# Swapping side chains on an antibody against a single-stranded DNA-binding protein

The surface this antibody Fv covered on its target, a bacterial single-stranded DNA-binding protein, had three main parts: an acidic stretch studded with tyrosines, an acidic loop containing a proline, and strands bearing arginines.

Target: MVYVAAETNIRYKGEAMNNCMLTGYLYDDPTIERDEYSEYCEFTLITYEYVRNKKGKKKRYPTYLRLRAWDSGGRTIAKLGREGMKITVNASARNMEPEDDSVIIFRVNQFDFGCLDKE

Starting antibody: VH: EVQLQQSGAELVKPGASVKLSCKASGYTFTNHAIHWVKQRPGQGLEWIGLIIALKGKTYYNEKFKTRATLTVDKSSSTAYMQLSSLTSEDSAVYYCARLHIGGDSYFFAVWGTGTTVTVSS VL: QIVLTQSPALMAASPGEKVTITCSVSSSVNSNYLHWYQQKSETSPKPWIYGASNLASGVPIRFSGSGSGTSYSLTISSLEAEDAATYYCQQFSSSTYTFGGGTKLEIK

A model of the two together, with the target as the first chain:
């Protein structure tokens, strides 16, 4: 359960979990954004979902996800990452702007490029 | 570097409308929102609202919701605020601002140069 | 609706004095979302203290911030002439950005 949780009078009970494991390919070369306080690397991840159609055949459905990696991890992804490279991430979904539901990004917690089998 | 350059001072009559601009540079405009803040002398700072540059979605302080309109032009990296039905209470400096990019503290790390609006009869 | 009340609204102090200004919040807020800005005459506000206690870039170490819940403060350990400005607290809560009324600090 992901919800807007500001400093409120009500304490929500129970656990709310926000954790994703994603494997896919870089759609484009990663880019760096900076201000004087922080920096992040942004990239688009192509991932696939296999779904059966009306005739029972599996079809591959692509999804394009926006990812951001802050600090040293972000610098590493920006340095090494190139369009077409495979990457696996552990990420958390997050609003791009506080409490706005129109743009979701995925904050990278951990990542692994694996073996470089495509460039 | 990251900058928010605002349009020049406006002198307007009561009942009129004004459209203020805020040109962003030094960062990817569609990666962040633009906020607007009003400052009257003696009244301090008051948040007006925000616009999500990528999607054009807006959020307003209830006090301004019926009179303020926020828009963007992605091709020129420019945000706009239109204020309608102006009164002397709208005489103020108006800032655009952007949050710090860390995504954790939500403070206004970048402020525009400010636009002074004077409403006089 | 969250209200931030700064105290005092106006003060004057001599160089070398310790100055403390306060920000009272009408209901408890996350201290990570409570910030202070410095504004000098005819300039834009500048981030000064963020997350209640972290100094913004270039802020002298004589400044400090503290607080939690409903009570926050900005302290200058030894006032300098350049510290004359108006200081605003600000918070984010429930999709709303709210500022205090400001504290104008003058040098005697």
């Amino acid at each position: 359960m992901v919800y807007v949780a500001a400093e409120t009078n009500i304490r929500y009970k129970g656990e709310a979990m926000n954790n994703c494991m994603l494997t896919g390919y870089l759609y484009d070369d990663p880019t760096i954004e900076r201000d004087e306080y922080s920096e992040y690397c942004e990239f688009t991840l192509i991932t696939y979902e296999y779904v059966r159609n009306k005739k029972g055949k599996k079809k591959r459905y692509p999804t394009y996800l926006r990812l951001r990696a802050w600090d040293s991890g972000g610098r590493t992804i920006a340095k090494l990452g190139r369009e077409g490279m495979k990457i696996t991430v552990n990420a958390s979904a997050r609003n791009m702007e506080p409490e706005d539901d129109s743009v979701i990004i995925f904050r990278v917690n951990q990542f692994d490029f694996g073996c470089l089998d495509k460039e | 570097e990251v900058q928010l350059q605002q349009s020049g001072a406006e002198l307007v009559k009561p009942g009129a409308s004004v459209k203020l601009s805020c040109k962003a540079s030094g960062y990817t405009f569609t990666n962040h929102a633009i906020h607007w803040v009003k400052q009257r002398p003696g009244q301090g700072l008051e948040w007006i609202g925000l616009i999500i540059a990528l999607k054009g979605k807006t959020y307003y302080n209830e006090k301004f919701k019926t009179r303020a309109t926020l828009t963007v032009d992605k091709s020129s990296s420019t945000a706009y605020m239109q204020l309608s039905s102006l009164t002397s209470e709208d005489s103020a400096v108006y800032y655009c601002a952007r949050l710090h990019i860390g995504g954790d503290s939500y403070f206004f790390a970048v402020w525009g140069t400010g636009t002074t609006v004077t409403v006089s009869s | 609706q969250i209200v931030l009340t700064q105290s005092p609204a106006l003060m004057a102090a001599s160089p070398g004095e310790k100055v403390t200004i306060t920000c009272s919040v009408s209901s408890s807020v996350n201290s990570n979302y409570l910030h202070w800005y410095q504004q000098k005459s005819e300039t834009s506000p500048k981030p000064w203290i963020y997350g209640a206690s972290n100094l913004a870039s270039g802020v002298p170490i004589r400044f400090s911030g503290s607080g939690s819940g409903t009570s926050y403060s900005l302290t200058i350990s030894s006032l300098e002439a350049e510290d004359a400005a108006t200081y605003y607290c600000q918070q984010f809560s429930s999709s709303t950005y709210t500022f205090g009324g400001g504290t104008k600090l003058e040098i005697k």

All structures and binding outcomes here were predicted, with no affinity measurements behind them. Antibody residues carry H: or L: for the heavy or light chain, and unprefixed residues belong to the target. Numbering runs sequentially along each chain. Each mutant was made from the best design so far, called the parent.

## 1. H:L50D + H:L54K + H:Y59H

H:Leu50 rested against Glu97, H:Leu54 touched Val103, and H:Tyr59 hydrogen-bonded to Asp100. The variant was predicted to bind far worse than the parent.

No reliable pose emerged. An aspartate beside Glu97 may have been repelled, though the swaps were not tested separately.

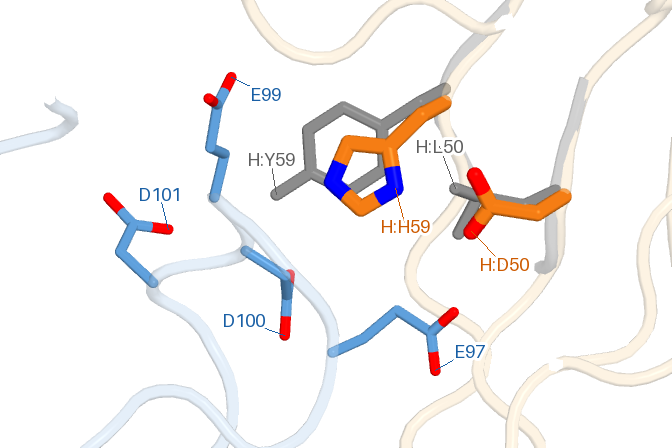
H:Y59H and H:L50D overlaid on the parent's pose near Glu97, Glu99, Asp100 and Asp101, with old side chains gray, new ones orange and target residues blue. Throughout, dashed lines are the polar contacts of just the one model drawn; the text counts only contacts that most of the models share.

## 2. H:Y106R + L:S95T

H:Tyr106 lay against Pro98, while L:Ser95 hydrogen-bonded to Glu99. These swaps were expected to leave the antibody far less able to bind.

The complex was too uncertain to read. Arginine might seem suited to an acidic loop, but it may have made a poor partner for the nonpolar proline ring.

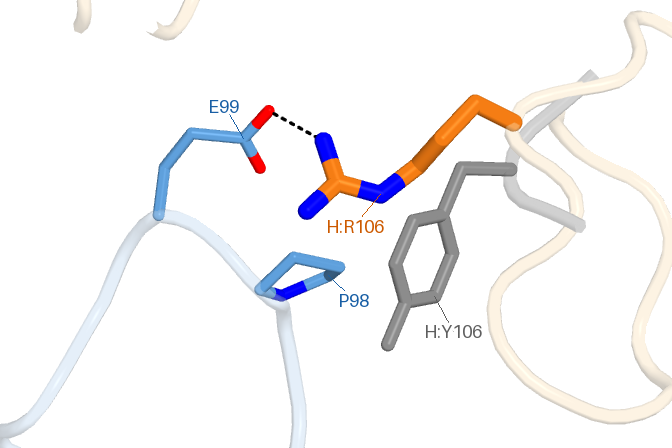
H:Y106R beside Pro98 and Glu99.

## 3. H:N31D + L:Y97F

H:Asn31 hydrogen-bonded to Tyr40 and made a backbone hydrogen bond with Arg68. L:Tyr97 only grazed Glu97 and Pro98. The computed consequence for complex formation was a large loss.

The new contacts could not be established. One possibility is that the added negative charge sat badly near Glu33 and Glu42.

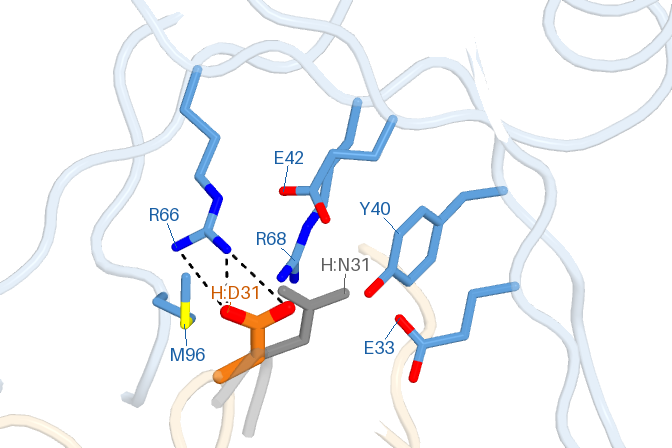
H:N31D among Glu33, Tyr40, Glu42, Arg66 and Arg68.

## 4. H:T28I + H:R98N + L:S94N

H:Thr28 hydrogen-bonded to Glu33, H:Arg98 formed a salt bridge with Asp35, and L:Ser94 brushed Glu99. With these swaps, the prediction said, binding would be severely compromised.

There was no trustworthy pose. Isoleucine lacks threonine's hydroxyl and asparagine lacks arginine's charge, so the acidic stretch plausibly lost useful partners.

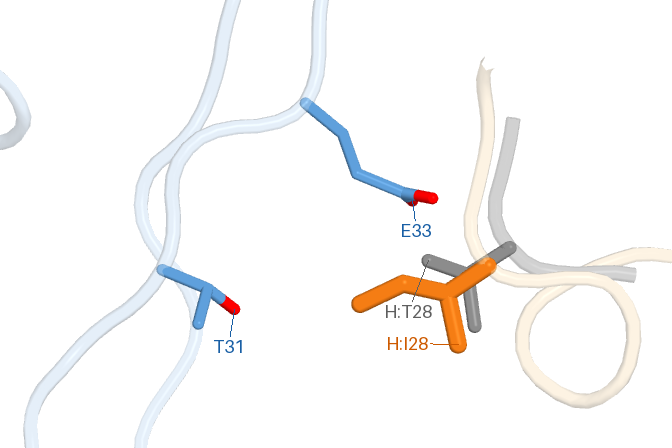
H:T28I near Thr31 and Glu33.

## 5. H:Y106R + H:F107L + L:F92S

H:Tyr106 and L:Phe92 both touched Pro98, the latter also reaching Glu99, and H:Phe107 leaned on Tyr37. Modelled binding was far worse than the parent's.

The antibody could not be placed with confidence. Stripping out these aromatic rings probably removed too much nonpolar contact.

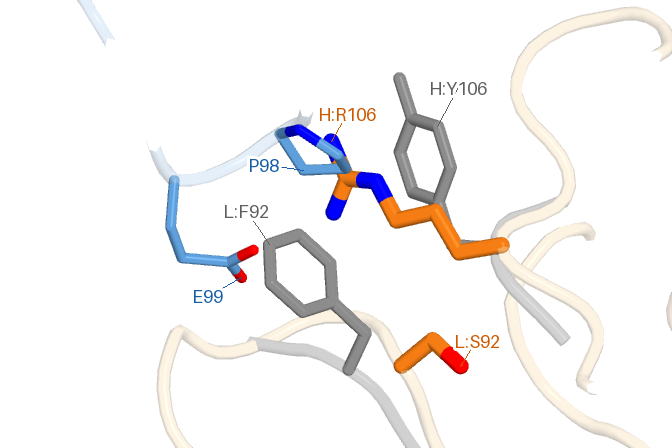
H:Y106R and L:F92S around Pro98 and Glu99.

## 6. H:K55N + H:Y106I + L:S95M

H:Lys55 touched Val103, H:Tyr106 met Pro98, and L:Ser95 hydrogen-bonded to Glu99. Predicted affinity moved upward, and this mutant replaced the starting design as parent.

H:Asn55 hydrogen-bonded to Ser102, and H:Ile106 stayed against Pro98. L:Met95 kept the backbone hydrogen bond with Glu99 while lying along Glu99 and Asp100. Elsewhere, H:His100 gained contact with Asp35 and Ser38, and H:Ile101 stopped resting on Arg34 and Asp35. A closer fit around the acidic loop may explain the gain, but no single swap could be credited.

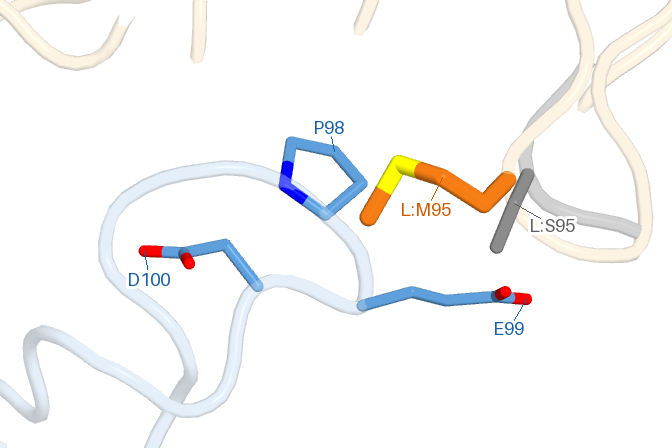
L:S95M alongside Pro98, Glu99 and Asp100.

## 7. L:F92K

The ring of L:Phe92 sat against Pro98 and Glu99. The lysine variant was predicted to bind worse.

L:Lys92 still touched Pro98 and formed a salt bridge with Glu99, but L:Met95 lost its backbone hydrogen bond to that glutamate. The charge pair apparently did not repay the loss of the ring and the neighbouring bond.

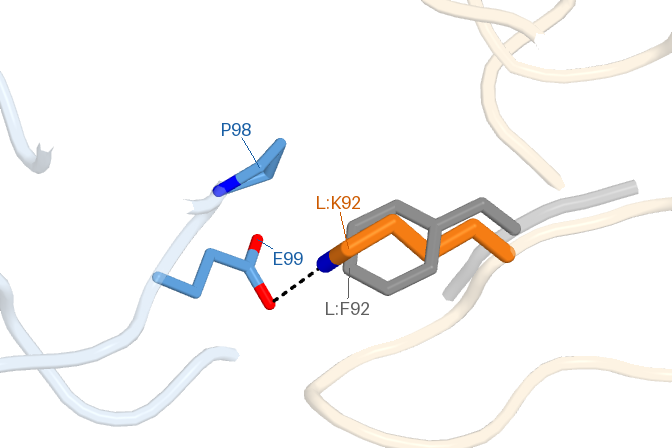
L:F92K next to Pro98 and Glu99.

## 8. L:F92N

The same phenylalanine over Pro98 and Glu99 became a small, polar asparagine. This was expected to leave the antibody less able to bind.

L:Asn92 made no lasting contact, and H:Ile101 lost its backbone hydrogen bond with Trp70, although the light chain gained contact with Tyr37. Together with the lysine result, this suggested a preference for a large nonpolar face here.

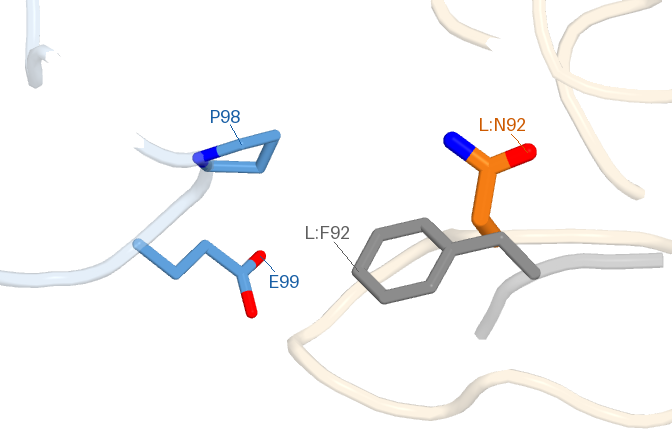
L:F92N with Pro98 and Glu99.

## 9. H:I52F + H:I101D + L:M95S

H:Ile52 touched Glu97 and Asp100. H:Ile101 touched Glu97 and made a backbone hydrogen bond with Trp70, while L:Met95 lay along Glu99 and Asp100. The swaps made about no difference to computed complex formation, so the parent stayed.

H:Asp101 formed salt bridges with Arg68 and Arg94, and H:Phe52 added contact with Met96, but L:Ser95 scarcely reached Glu99. Gains and losses may have cancelled.

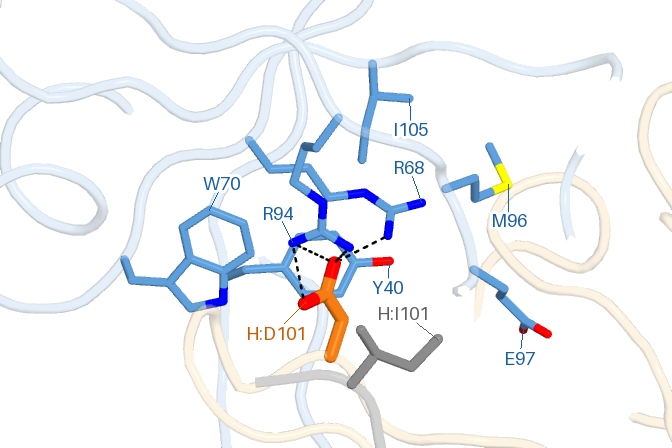
H:I101D among Tyr40, Arg68, Trp70, Arg94 and Glu97.

## 10. H:I52F + H:G102D

H:Ile52 bordered Glu97 and Asp100, and H:Gly102 made a backbone hydrogen bond with Arg94. With both replaced, binding was expected to be badly compromised.

No dependable pose was found. Since H:I52F had appeared in mutant 9 without a net penalty, suspicion fell on H:G102D. The loop may need glycine's small size or backbone freedom.

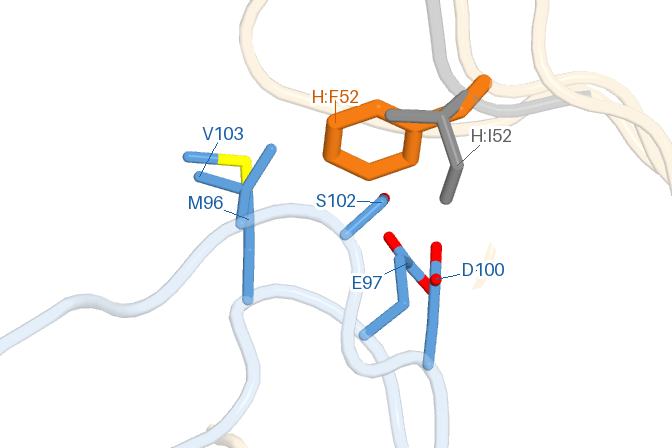
H:I52F near Met96, Glu97, Asp100, Ser102 and Val103.

## 11. H:N31Q

In this parent, H:Asn31 hydrogen-bonded to Glu42 and Arg66 and had a backbone hydrogen bond with Arg68. Predicted binding after the swap was worse than the parent's.

H:Gln31 kept the backbone bond, but now hydrogen-bonded to Tyr40 and rested against Glu33 and Glu42. Its extra methylene probably carried the amide past its former hydrogen-bond partners.

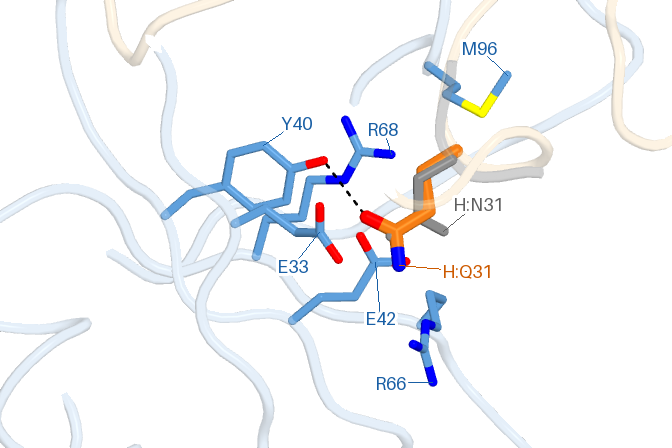
H:N31Q surrounded by Glu33, Tyr40, Glu42, Arg66 and Arg68.

## 12. H:I106W + L:S57L

H:Ile106 touched Pro98, and L:Ser57 touched Tyr37. Computed affinity rose, making this mutant the new parent.

H:Trp106 remained on Pro98, and L:Leu57 reached both Glu36 and Tyr37. H:Ile101 settled against Arg34, Asp35 and Ser38, while hydrogen bonds from H:Asn31 to Arg66 and from H:His100 to Asp35 disappeared. The larger nonpolar side chains probably covered the target better, though either could have been responsible.

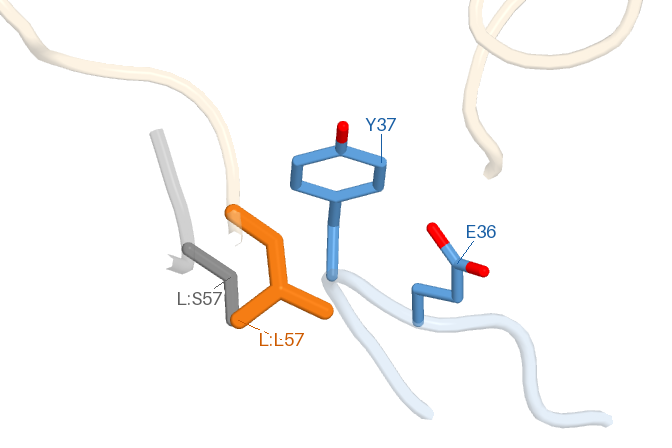
L:S57L beside Glu36 and Tyr37.

## 13. H:I101D

H:Ile101 now lay against Arg34, Asp35, Ser38 and Tyr40, with backbone hydrogen bonds to Asp35 and Trp70. The aspartate variant was predicted to bind better and became the parent.

H:Asp101 formed salt bridges with Arg68 and Arg94, touched Tyr40 and Trp70, and made backbone hydrogen bonds with Ser38 and Trp70. H:Trp106 also gained contact with Arg94. This lone swap earned the credit, most likely by matching a positive patch. In mutant 9, the accompanying swaps or the different parent may have hidden that benefit.

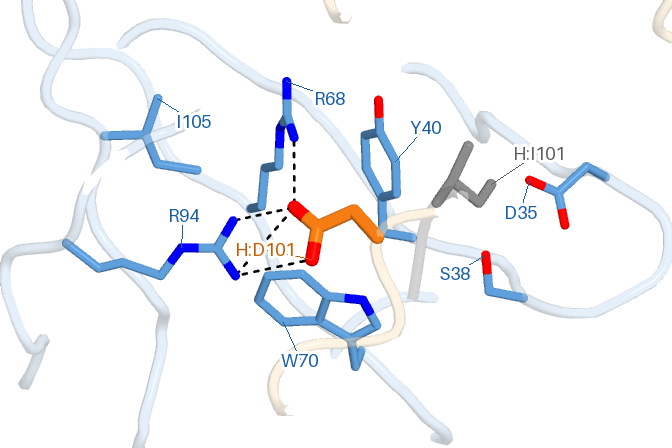
H:I101D with Ser38, Tyr40, Arg68, Trp70 and Arg94.

## 14. H:N31V + H:K57R + L:F92D

H:Asn31 hydrogen-bonded with Arg66 and Arg68, H:Lys57 formed a salt bridge with the target's Asp101, and L:Phe92 covered Pro98 and Glu99. The swaps were expected to leave the antibody far less able to bind.

The pose shifted. H:Arg57 kept the salt bridge, but H:Val31 merely skimmed Met96 and Glu97, L:Asp92 had no stable contact, and H:Thr28 let go of Glu33. Losing the amide and placing an acid near Glu99 were both plausible causes.

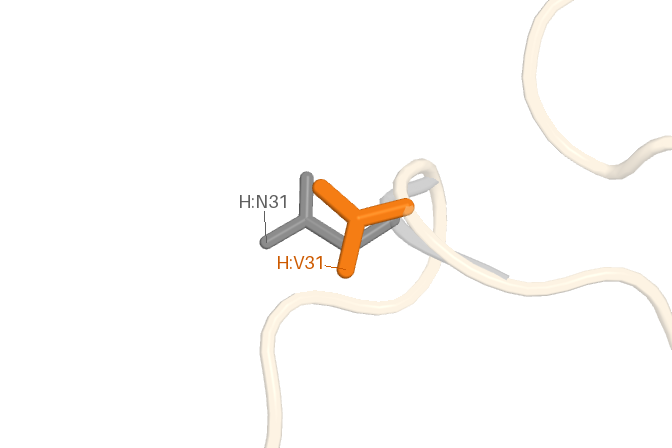
H:N31V, with the parent overlaid on the new pose and no target residue near enough to draw.

## The resulting design

Mutant 13 was the best overall, predicted to bind far better than the start. It carried H:K55N + H:I101D + H:Y106W + L:S57L + L:S95M.

Final antibody: VH: EVQLQQSGAELVKPGASVKLSCKASGYTFTNHAIHWVKQRPGQGLEWIGLIIALNGKTYYNEKFKTRATLTVDKSSSTAYMQLSSLTSEDSAVYYCARLHDGGDSWFFAVWGTGTTVTVSS VL: QIVLTQSPALMAASPGEKVTITCSVSSSVNSNYLHWYQQKSETSPKPWIYGASNLALGVPIRFSGSGSGTSYSLTISSLEAEDAATYYCQQFSSMTYTFGGGTKLEIK

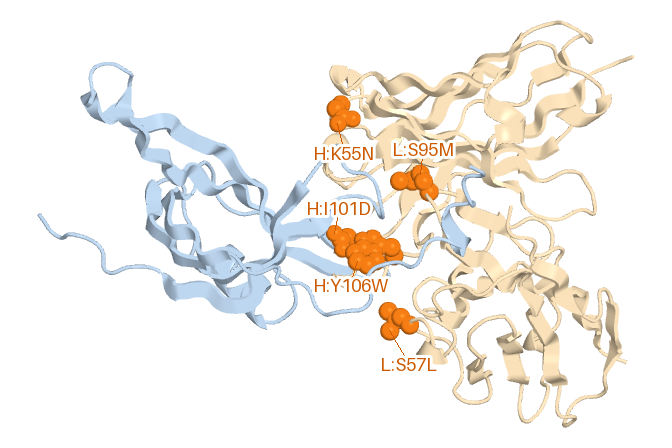
The final complex, with the target pale blue, the antibody pale orange and side chains that differ from the start as orange spheres.

## What this target wants

The predictions most clearly favored aspartate at H:101, facing Arg68 and Arg94. Around Pro98 they favored nonpolar bulk, namely phenylalanine at L:92 and, with less certainty, tryptophan at H:106. At H:31, asparagine's short amide was preferred.

Leucine at L:57 against Tyr37, methionine at L:95 along Glu99 and Asp100, and asparagine at H:55 beside Ser102 were favored only as parts of combinations. The best model also retained polar partners for the target's acids: H:Thr28 for Glu33, H:Arg98 for Asp35, H:His35 for Glu97, H:Tyr59 for Asp100 and H:Lys57 for Asp101.

The predictions argued against polar or charged residues at L:92, even one that made a salt bridge, and against lengthening H:Asn31. Combinations with arginine at H:106, or aspartate at H:31, H:50 or H:102, also fared poorly. Although much of this surface was acidic, the one added charge that helped on its own was negative, so a side chain's immediate neighbours seemed a better guide than the site's overall charge.